Designing a minibinder against a DUF2383 domain-containing protein

The target is a DUF2383 domain-containing protein from Bacillota, or possibly one domain of it. Its site is mostly helical, with nonpolar and aromatic side chains alongside glutamates and lysines.

Target sequence: MYIMQKETVVITLNEFLEGNYMAVHAYERYIEQVEDPKIKKGLQTIQQDHKQHALKIAEQIQNLGGVAVDGVGLAGTISEWFQKIKGDQKTEEVLQAALKGEEKGIESTEKLVRGDLDERSLELVRWVLNEDRRHIKQLKQLKQLLH

Starting binder, 87 residues: SSSTSALTAFVIFFFAFYQLRRRARRLLRNRSDDGDGDPDRSKRLIARLKAIFDAFFDEALASGDTDEDDVEEDIDEAEDALEAELL

Backbone model:
Amino acid sequence: MYIMQKETVVITLNEFLEGNYMAVHAYERYIEQVEDPKIKKGLQTIQQDHKQHALKIAEQIQNLGGVAVDGVGLAGTISEWFQKIKGDQKTEEVLQAALKGEEKGIESTEKLVRGDLDERSLELVRWVLNEDRRHIKQLKQLKQLLH
Amino acid sequence: SSSTSALTAFVIFFFAFYQLRRRARRLLRNRSDDGDGDPDRSKRLIARLKAIFDAFFDEALASGDTDEDDVEEDIDEAEDALEAELL
Repeated sequence: MYIMQKETVVITLNEFLEGNYMAVHAYERYIEQVEDPKIKKGLQTIQQDHKQHALKIAEQIQNLGGVAVDGVGLAGTISEWFQKIKGDQKTEEVLQAALKGEEKGIESTEKLVRGDLDERSLELVRWVLNEDRRHIKQLKQLKQLLH
Repeated sequence: SSSTSALTAFVIFFFAFYQLRRRARRLLRNRSDDGDGDPDRSKRLIARLKAIFDAFFDEALASGDTDEDDVEEDIDEAEDALEAELL
């Protein structure tokens, strides 16, 4: 019973971890597309948040006796699809894509964590979701700088 | 001039591909009929899902006008393909 509950939590947290790695990879591409230093730094700050979230999720997986995934398996597909995108992207388009990604990440995470999580893992997920909602506000503020 | 950015299409389709890929791996791991699945079956299914989503993304780039509702129809089609592969 107790061991099987930890396995289910570890699977859920690894799904959550992969979502945060997806965000890190996506922000790497967004940052490459933006020349405005203030907007680039805003995107870098959000990417750093996703990196820190990934580290905390991985640590919690390890504390539960699981093995954290490393996120390498999706990097190739991300790079392949970005290679198909021709020309420079406008900064407004980058910010809108980042907003969509944060929204989809929140939706996905809410679906993933409907199951049973231990109290510490649930606190972690709630904290990351609140941070992701803050990222939406930050991205909207960066969009205002384009006007 | 494009109305929907290629980056937004990337986000929508890649996220859908990722969610379906995770669902496929979970379903094949937990199939009651066969117990542990065939690792090669899982690999083949994921490769087929990737090929489907590659085509969706290529079409979105070519059209330059991708609506999220149209993307949801494509995702439903991919879900049907996943279910057909599972049995």

All structures and all verdicts on binding here are computed, not measured. Each trial makes substitutions in the binder and is compared with the baseline, the best design so far.

Trial 1. Suppose only gains in predicted binding are worth keeping. Does Tyr18→Asn + Arg26→Gln qualify?

Result: It doesn't; predicted binding is flat. Tyr18 lies against target Glu18, Met22 and Leu74, whereas Asn only grazes Leu74. Gln26 gives up the salt bridge to target Glu15. These contacts seem dispensable here.

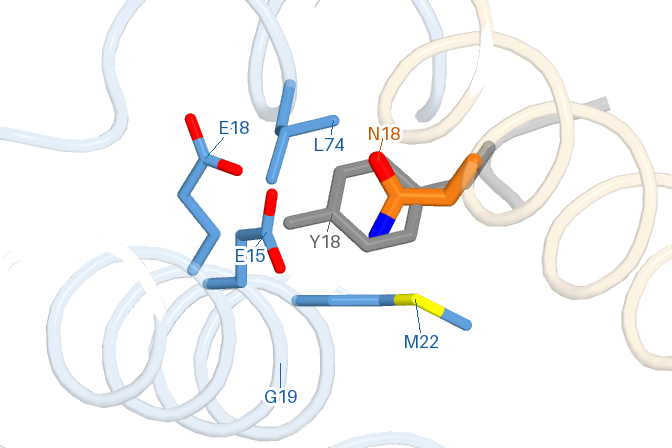
Tyr18→Asn near target Glu18, Met22 and Leu74, with the old side chain gray, the new one orange and target residues blue. Dashes in these pictures mark polar contacts in a single prediction; the discussion ignores those that don't recur across predictions.

Trial 2. True or false: Leu7→Phe + Glu68→Pro would boost predicted affinity.

Result: False; predicted affinity stays level. In helix 1, Phe7 keeps leucine's contacts with target Phe82, Gln89 and Val94, adding Tyr30, Gln33 and Ile85. In helix 3, Pro68 loses the salt bridge to target Lys100. Gain and loss may cancel.

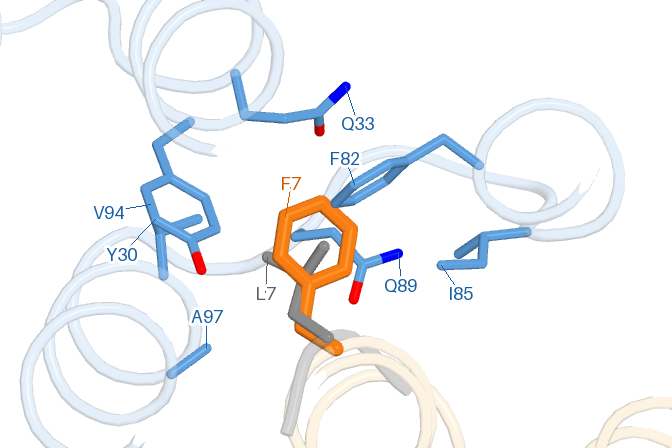
Leu7→Phe near target Tyr30, Phe82 and Val94.

Trial 3. Does Arg21→Phe + Phe57→Trp cost any predicted binding?

Result: No cost; modelled binding holds. Phe21 loses arginine's contact with target Leu74. In helix 2, Trp57 gains a hydrogen bond to the backbone of target Trp81 but leaves Lys84. The starting design remains the baseline.

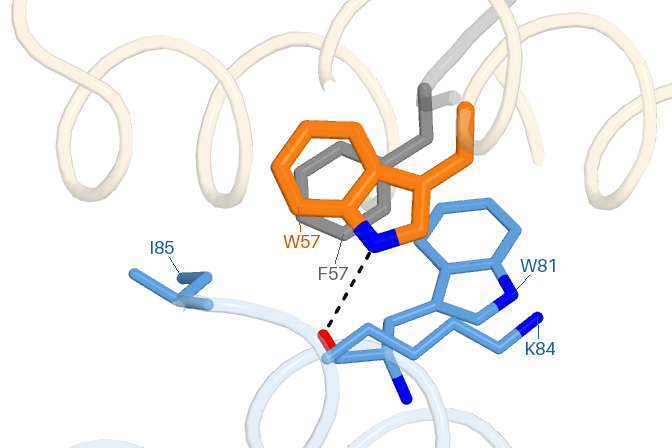
Phe57→Trp near target Trp81, Lys84 and Ile85.

Trial 4. Does Phe15→Trp + Phe57→Tyr qualify as an improvement?

Result: It qualifies; predicted binding goes up. Trp15 keeps phenylalanine's contacts with target Met22, Lys104, Gly105 and Ser108, reaches Gly19 and hydrogen-bonds to the Gly101 backbone. The glycines probably leave room for its larger ring. Tyr57 trades contact with target Ile85 for a hydrogen bond to the Trp81 backbone. Either substitution could be responsible, and both enter the baseline.

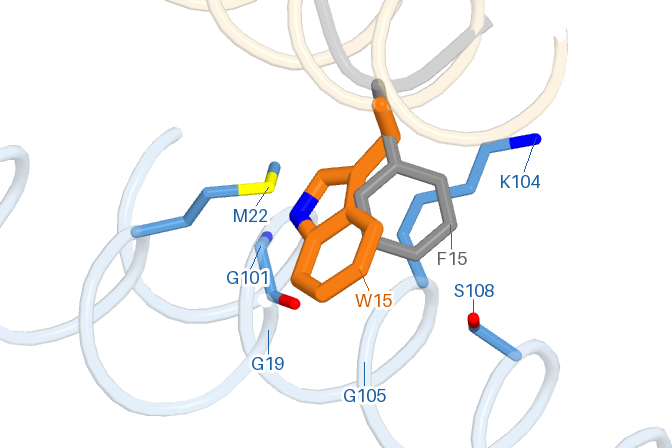
Phe15→Trp near target Gly19, Met22, Gly101 and Gly105.

Trial 5. True or false: Phe10→Val + Asp58→Gln would raise predicted affinity.

Result: False; predicted affinity goes down. Phe10 sits among target Ile78, Trp81, Phe82 and Ile85, and the smaller valine no longer reaches Ile78. Neutral Gln58 forfeits the salt bridge to target Lys84. Both losses plausibly matter.

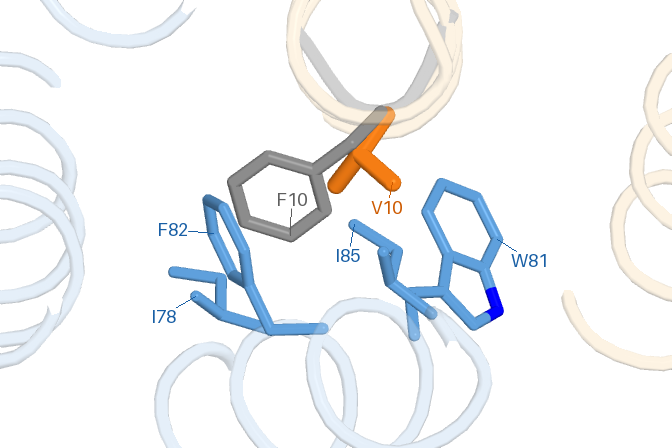
Phe10→Val near target Ile78, Trp81, Phe82 and Ile85.

Trial 6. Is there a price in predicted binding for Gln19→Asn + Tyr57→Lys?

Result: Yes, modelled binding falls sharply. Asn19 preserves the hydrogen bond to target Ser108. Lys57, however, abandons tyrosine's packing and hydrogen bond at target Trp81 and brings positive charge close to Lys84, making it the likelier cause.

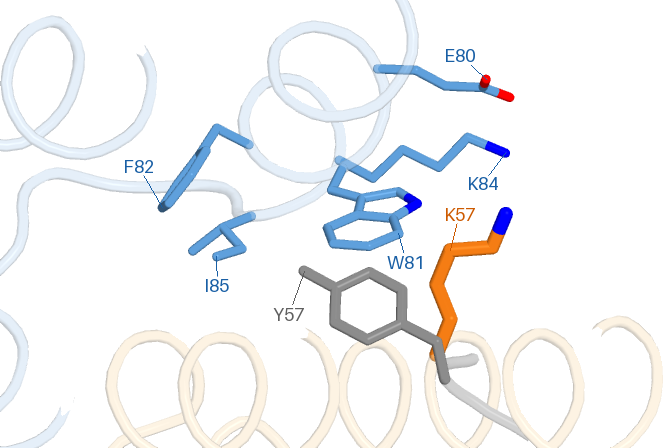
Tyr57→Lys near target Trp81 and Lys84.

Trial 7. Does Trp15→Tyr + Arg21→His earn a place by improving predicted binding?

Result: It doesn't; predicted binding goes down. Tyr15 loses target Gly19, Ser108 and the Gly101 hydrogen bond, suggesting that not every aromatic ring fits equally well. His21 lacks the salt bridge that Arg21 makes to target Glu18 in this baseline.

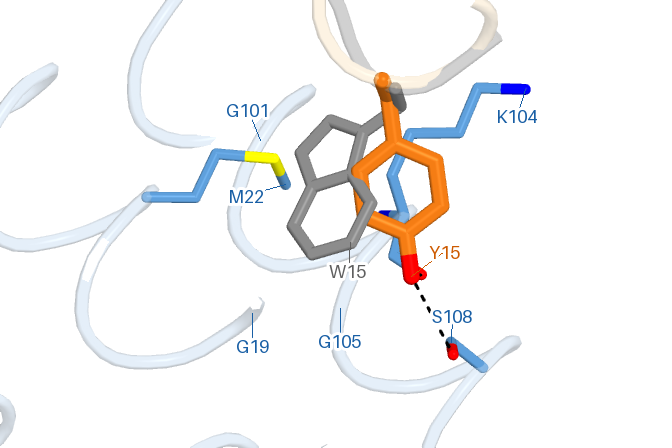
Trp15→Tyr near target Gly19, Gly101 and Ser108.

Trial 8. True or false: Ile12→Val + Glu68→Asp would strengthen predicted binding.

Result: False; predicted affinity drops. Both side chains shorten, yet Val12 still touches target Lys100 and Asp68 keeps the salt bridges to Lys100 and Lys104. The contacts at these positions don't explain the drop.

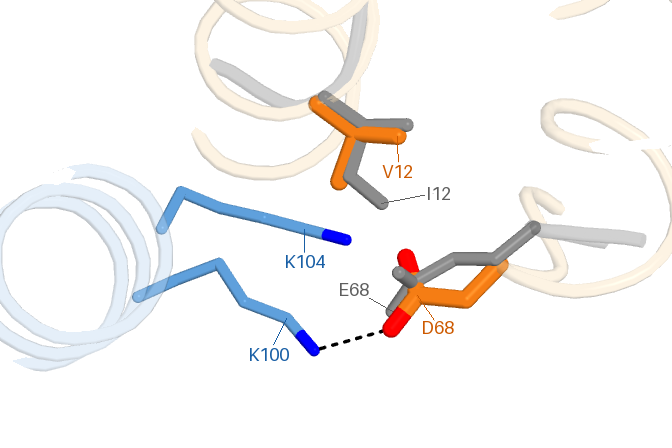
Ile12→Val and Glu68→Asp near target Lys100 and Lys104.

Trial 9. Does Val11→Asn + Arg25→Lys cost anything?

Result: Yes, predicted binding is lost. Asn11 exchanges valine's packing against target Ala97 and Lys100 for a hydrogen bond to the Ala97 backbone, and binder Trp15 loses its own hydrogen bond. Lys25 retains the salt bridge to target Glu18, so the polar group at 11 is the stronger suspect.

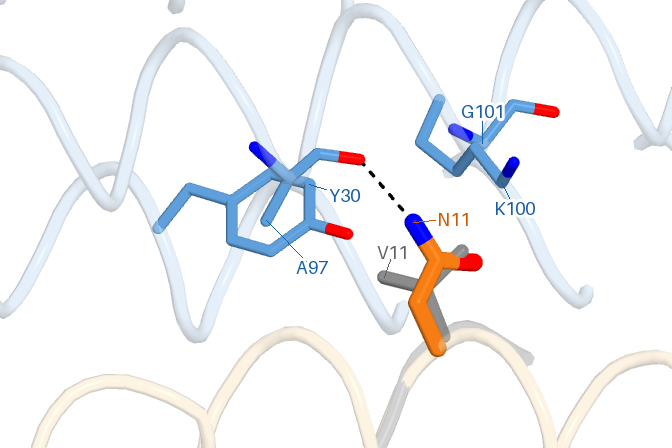
Val11→Asn near target Ala97, Lys100 and Gly101.

Trial 10. If only improvements count, does Arg25→Tyr + Arg29→Glu qualify?

Result: It doesn't; computed binding declines. Tyr25 loses the salt bridge to target Glu18, and Glu29 scarcely meets target Ile11, where arginine rested. Removing positive charge from helix 1 probably suits this acidic stretch of the target poorly.

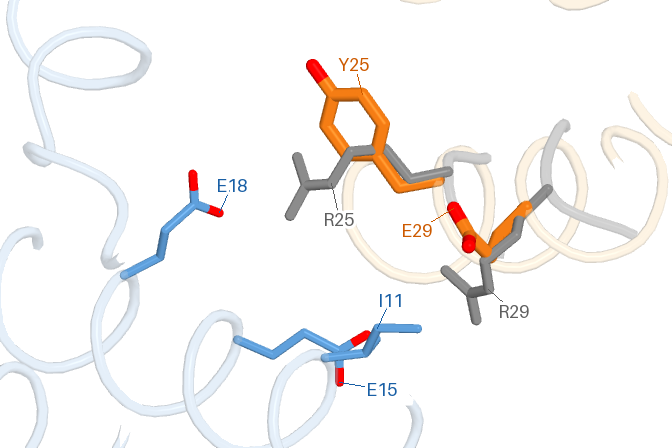
Arg25→Tyr and Arg29→Glu near target Ile11, Glu15 and Glu18.

Trial 11. True or false: Arg26→Leu + Leu61→Gln would boost predicted affinity.

Result: False; predicted affinity goes down. Leu26 cannot pair with target Glu15, and Gln61 loses leucine's packing on target Lys84. Losing that same salt bridge was tolerated in trial 1, so the cause may be Gln61 or leucine's nonpolar character at 26.

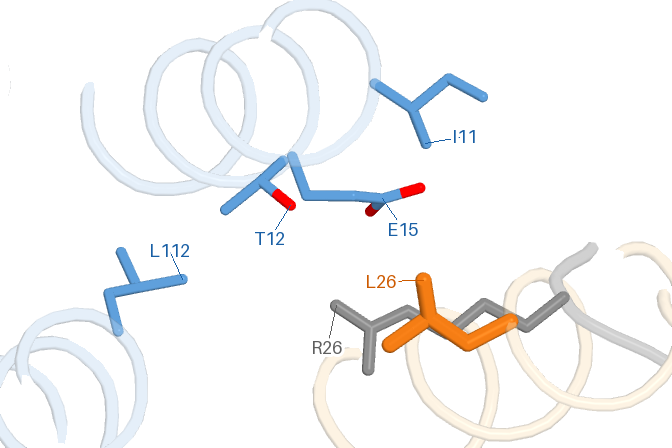
Arg26→Leu near target Thr12 and Glu15.

Trial 12. Does Asp54→Asn + Glu68→Asn sacrifice any predicted binding?

Result: Yes, modelled binding weakens. Asn54 removes a like charge near target Glu80 and keeps the Trp81 hydrogen bond, which looks harmless. Asn68 loses the salt bridges to target Lys100 and Lys104. That may contribute, though trial 2 tolerated losing the glutamate and trial 8 declined with the bridges intact.

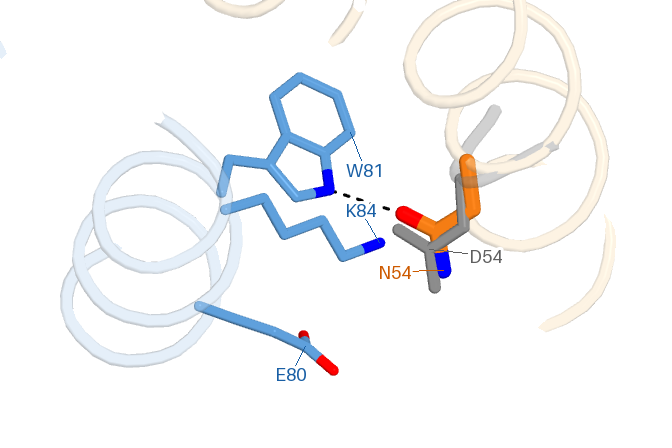
Asp54→Asn near target Glu80, Trp81 and Lys84.

Trial 13. Does Trp15→Glu + Arg29→Leu qualify as a gain?

Result: It doesn't; predicted binding falls. Leu29 touches target Ile11 as arginine did. Glu15 on the binder retains only target Lys104 from tryptophan's partners, probably leaving the space beside Met22 and the glycines underfilled.

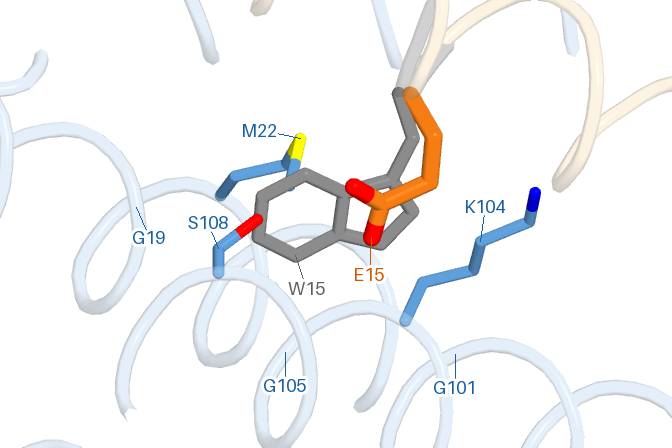
Trp15→Glu near target Met22, Gly101 and Lys104.

Trial 14. True or false: Ser5→Asp + Asp54→Tyr would increase predicted affinity.

Result: False; predicted affinity decreases. In the loop before helix 1, Asp5 still touches target Glu93 but now sets like charges together. Tyr54 leans on target Trp81 without aspartate's hydrogen bond. Either change could hurt.

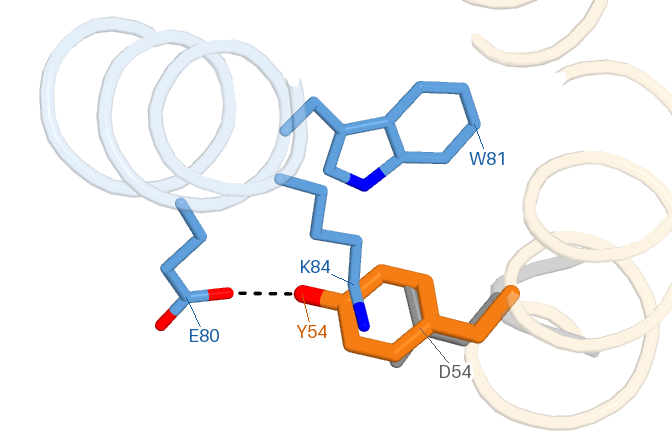
Asp54→Tyr near target Glu80, Trp81 and Lys84.

Trial 15. Does Arg25→Ala + Phe53→Pro cost any predicted binding?

Result: Yes, the modelled loss is large. Ala25 drops the salt bridge to target Glu18. Pro53 still touches target Trp81, as phenylalanine did, but proline lacks the backbone NH that helices rely on and may distort helix 2.

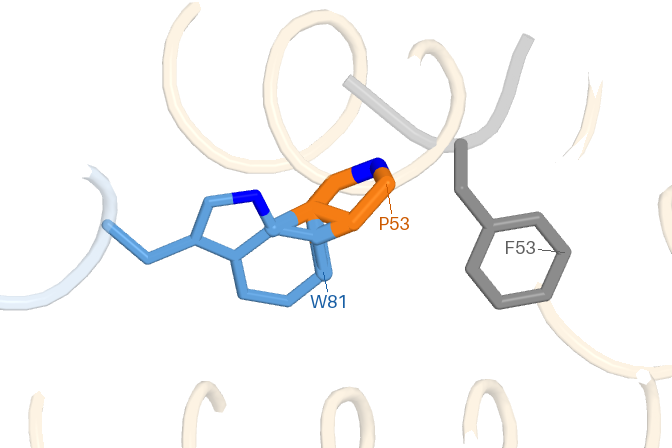
Phe53→Pro near target Trp81.

Trial 16. Does Val11→Met + Lys50→Tyr make the cut as an improvement?

Result: It doesn't; predicted binding drops steeply. Met11 leaves target Ala97 and extends to Tyr30 and Gly101, perhaps crowding a spot that suits compact valine. Tyr50 loses the salt bridge to target Glu80 and most contact with Thr77.

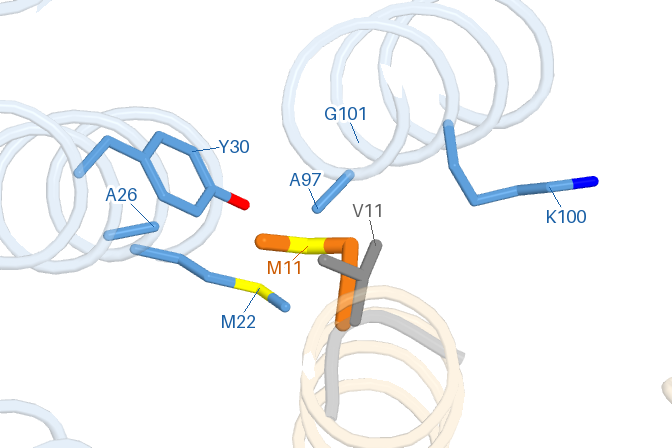
Val11→Met near target Tyr30, Ala97 and Gly101.

Trial 17. True or false: Phe14→Gly + Phe53→Met would boost predicted affinity.

Result: True, predicted affinity goes up. Phe14 packs against target Met22, Leu74 and Ile78, while glycine hardly touches the target. Met53 keeps the contact with target Trp81. The contacts don't explain the gain, though removing bulk might ease crowding near binder Trp15. Both substitutions join the baseline.

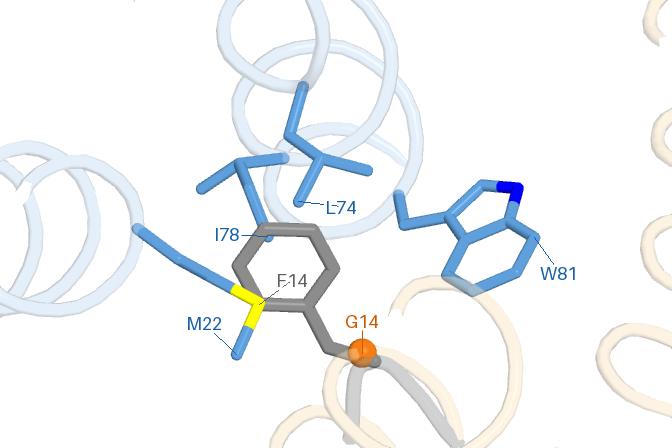
Phe14→Gly near target Met22, Leu74 and Ile78.

Trial 18. Is any predicted binding lost with Gln19→Glu + Asp80→Ala?

Result: No cost; modelled binding holds. Glu19 gives up the hydrogen bond to target Ser108 and only brushes Lys111, suggesting that bond matters little. Binder position 80, in helix 3, makes no lasting target contact either way. The baseline stays.

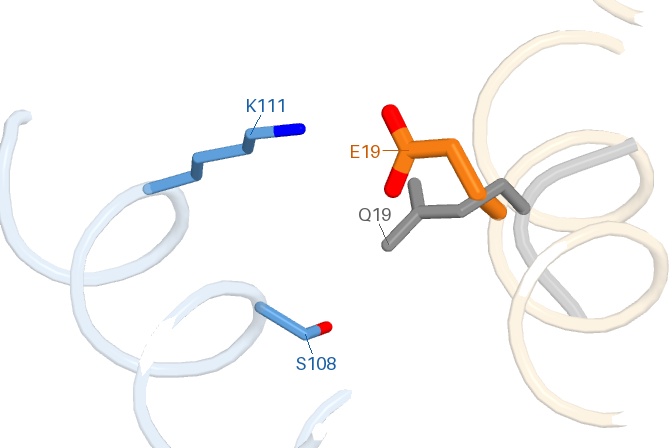
Gln19→Glu near target Ser108 and Lys111.

The best design comes from trial 17 and carries Phe14→Gly + Phe15→Trp + Phe53→Met + Phe57→Tyr. It is predicted to bind far better than the start, with a confidently modelled interface.

Final binder: SSSTSALTAFVIFGWAFYQLRRRARRLLRNRSDDGDGDPDRSKRLIARLKAIMDAFYDEALASGDTDEDDVEEDIDEAEDALEAELL

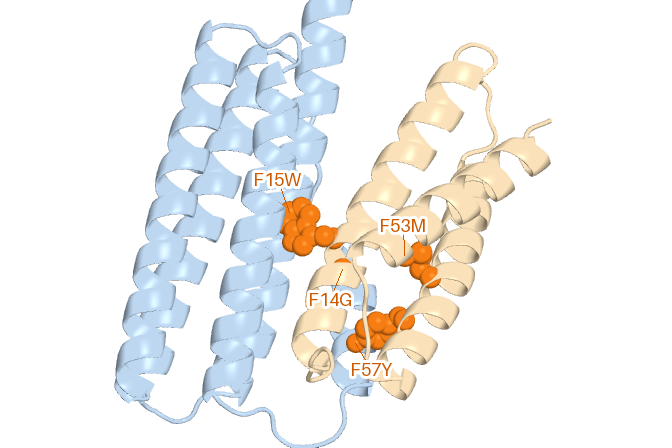
The final complex, with the target pale blue, the binder pale orange and side chains that differ from the start as orange spheres.

What does this target want? Every trial pairs two substitutions, so preferences at single positions are inferences. On binder helix 1, the predictions favor tryptophan at 15 beside target Met22 and the glycines, phenylalanine at 10 against target Ile78, Trp81 and Phe82, and compact, nonpolar valine at 11. Leucine or phenylalanine serves at 7, and 14 needs no large ring when paired with Met53. On helix 2, they favor Met53 and an aromatic that can hydrogen-bond at 57, preferably tyrosine, both against target Trp81.

Around this core, the predictions favor complementary charges: binder Arg25 facing target Glu18, Lys50 facing Glu80, Asp58 facing Lys84 and, less certainly, Glu68 facing Lys100 and Lys104. They argue against smaller side chains at 10 or 15, polar or longer ones at 11, proline within helix 2, and new like charges beside target Lys84 or Glu93.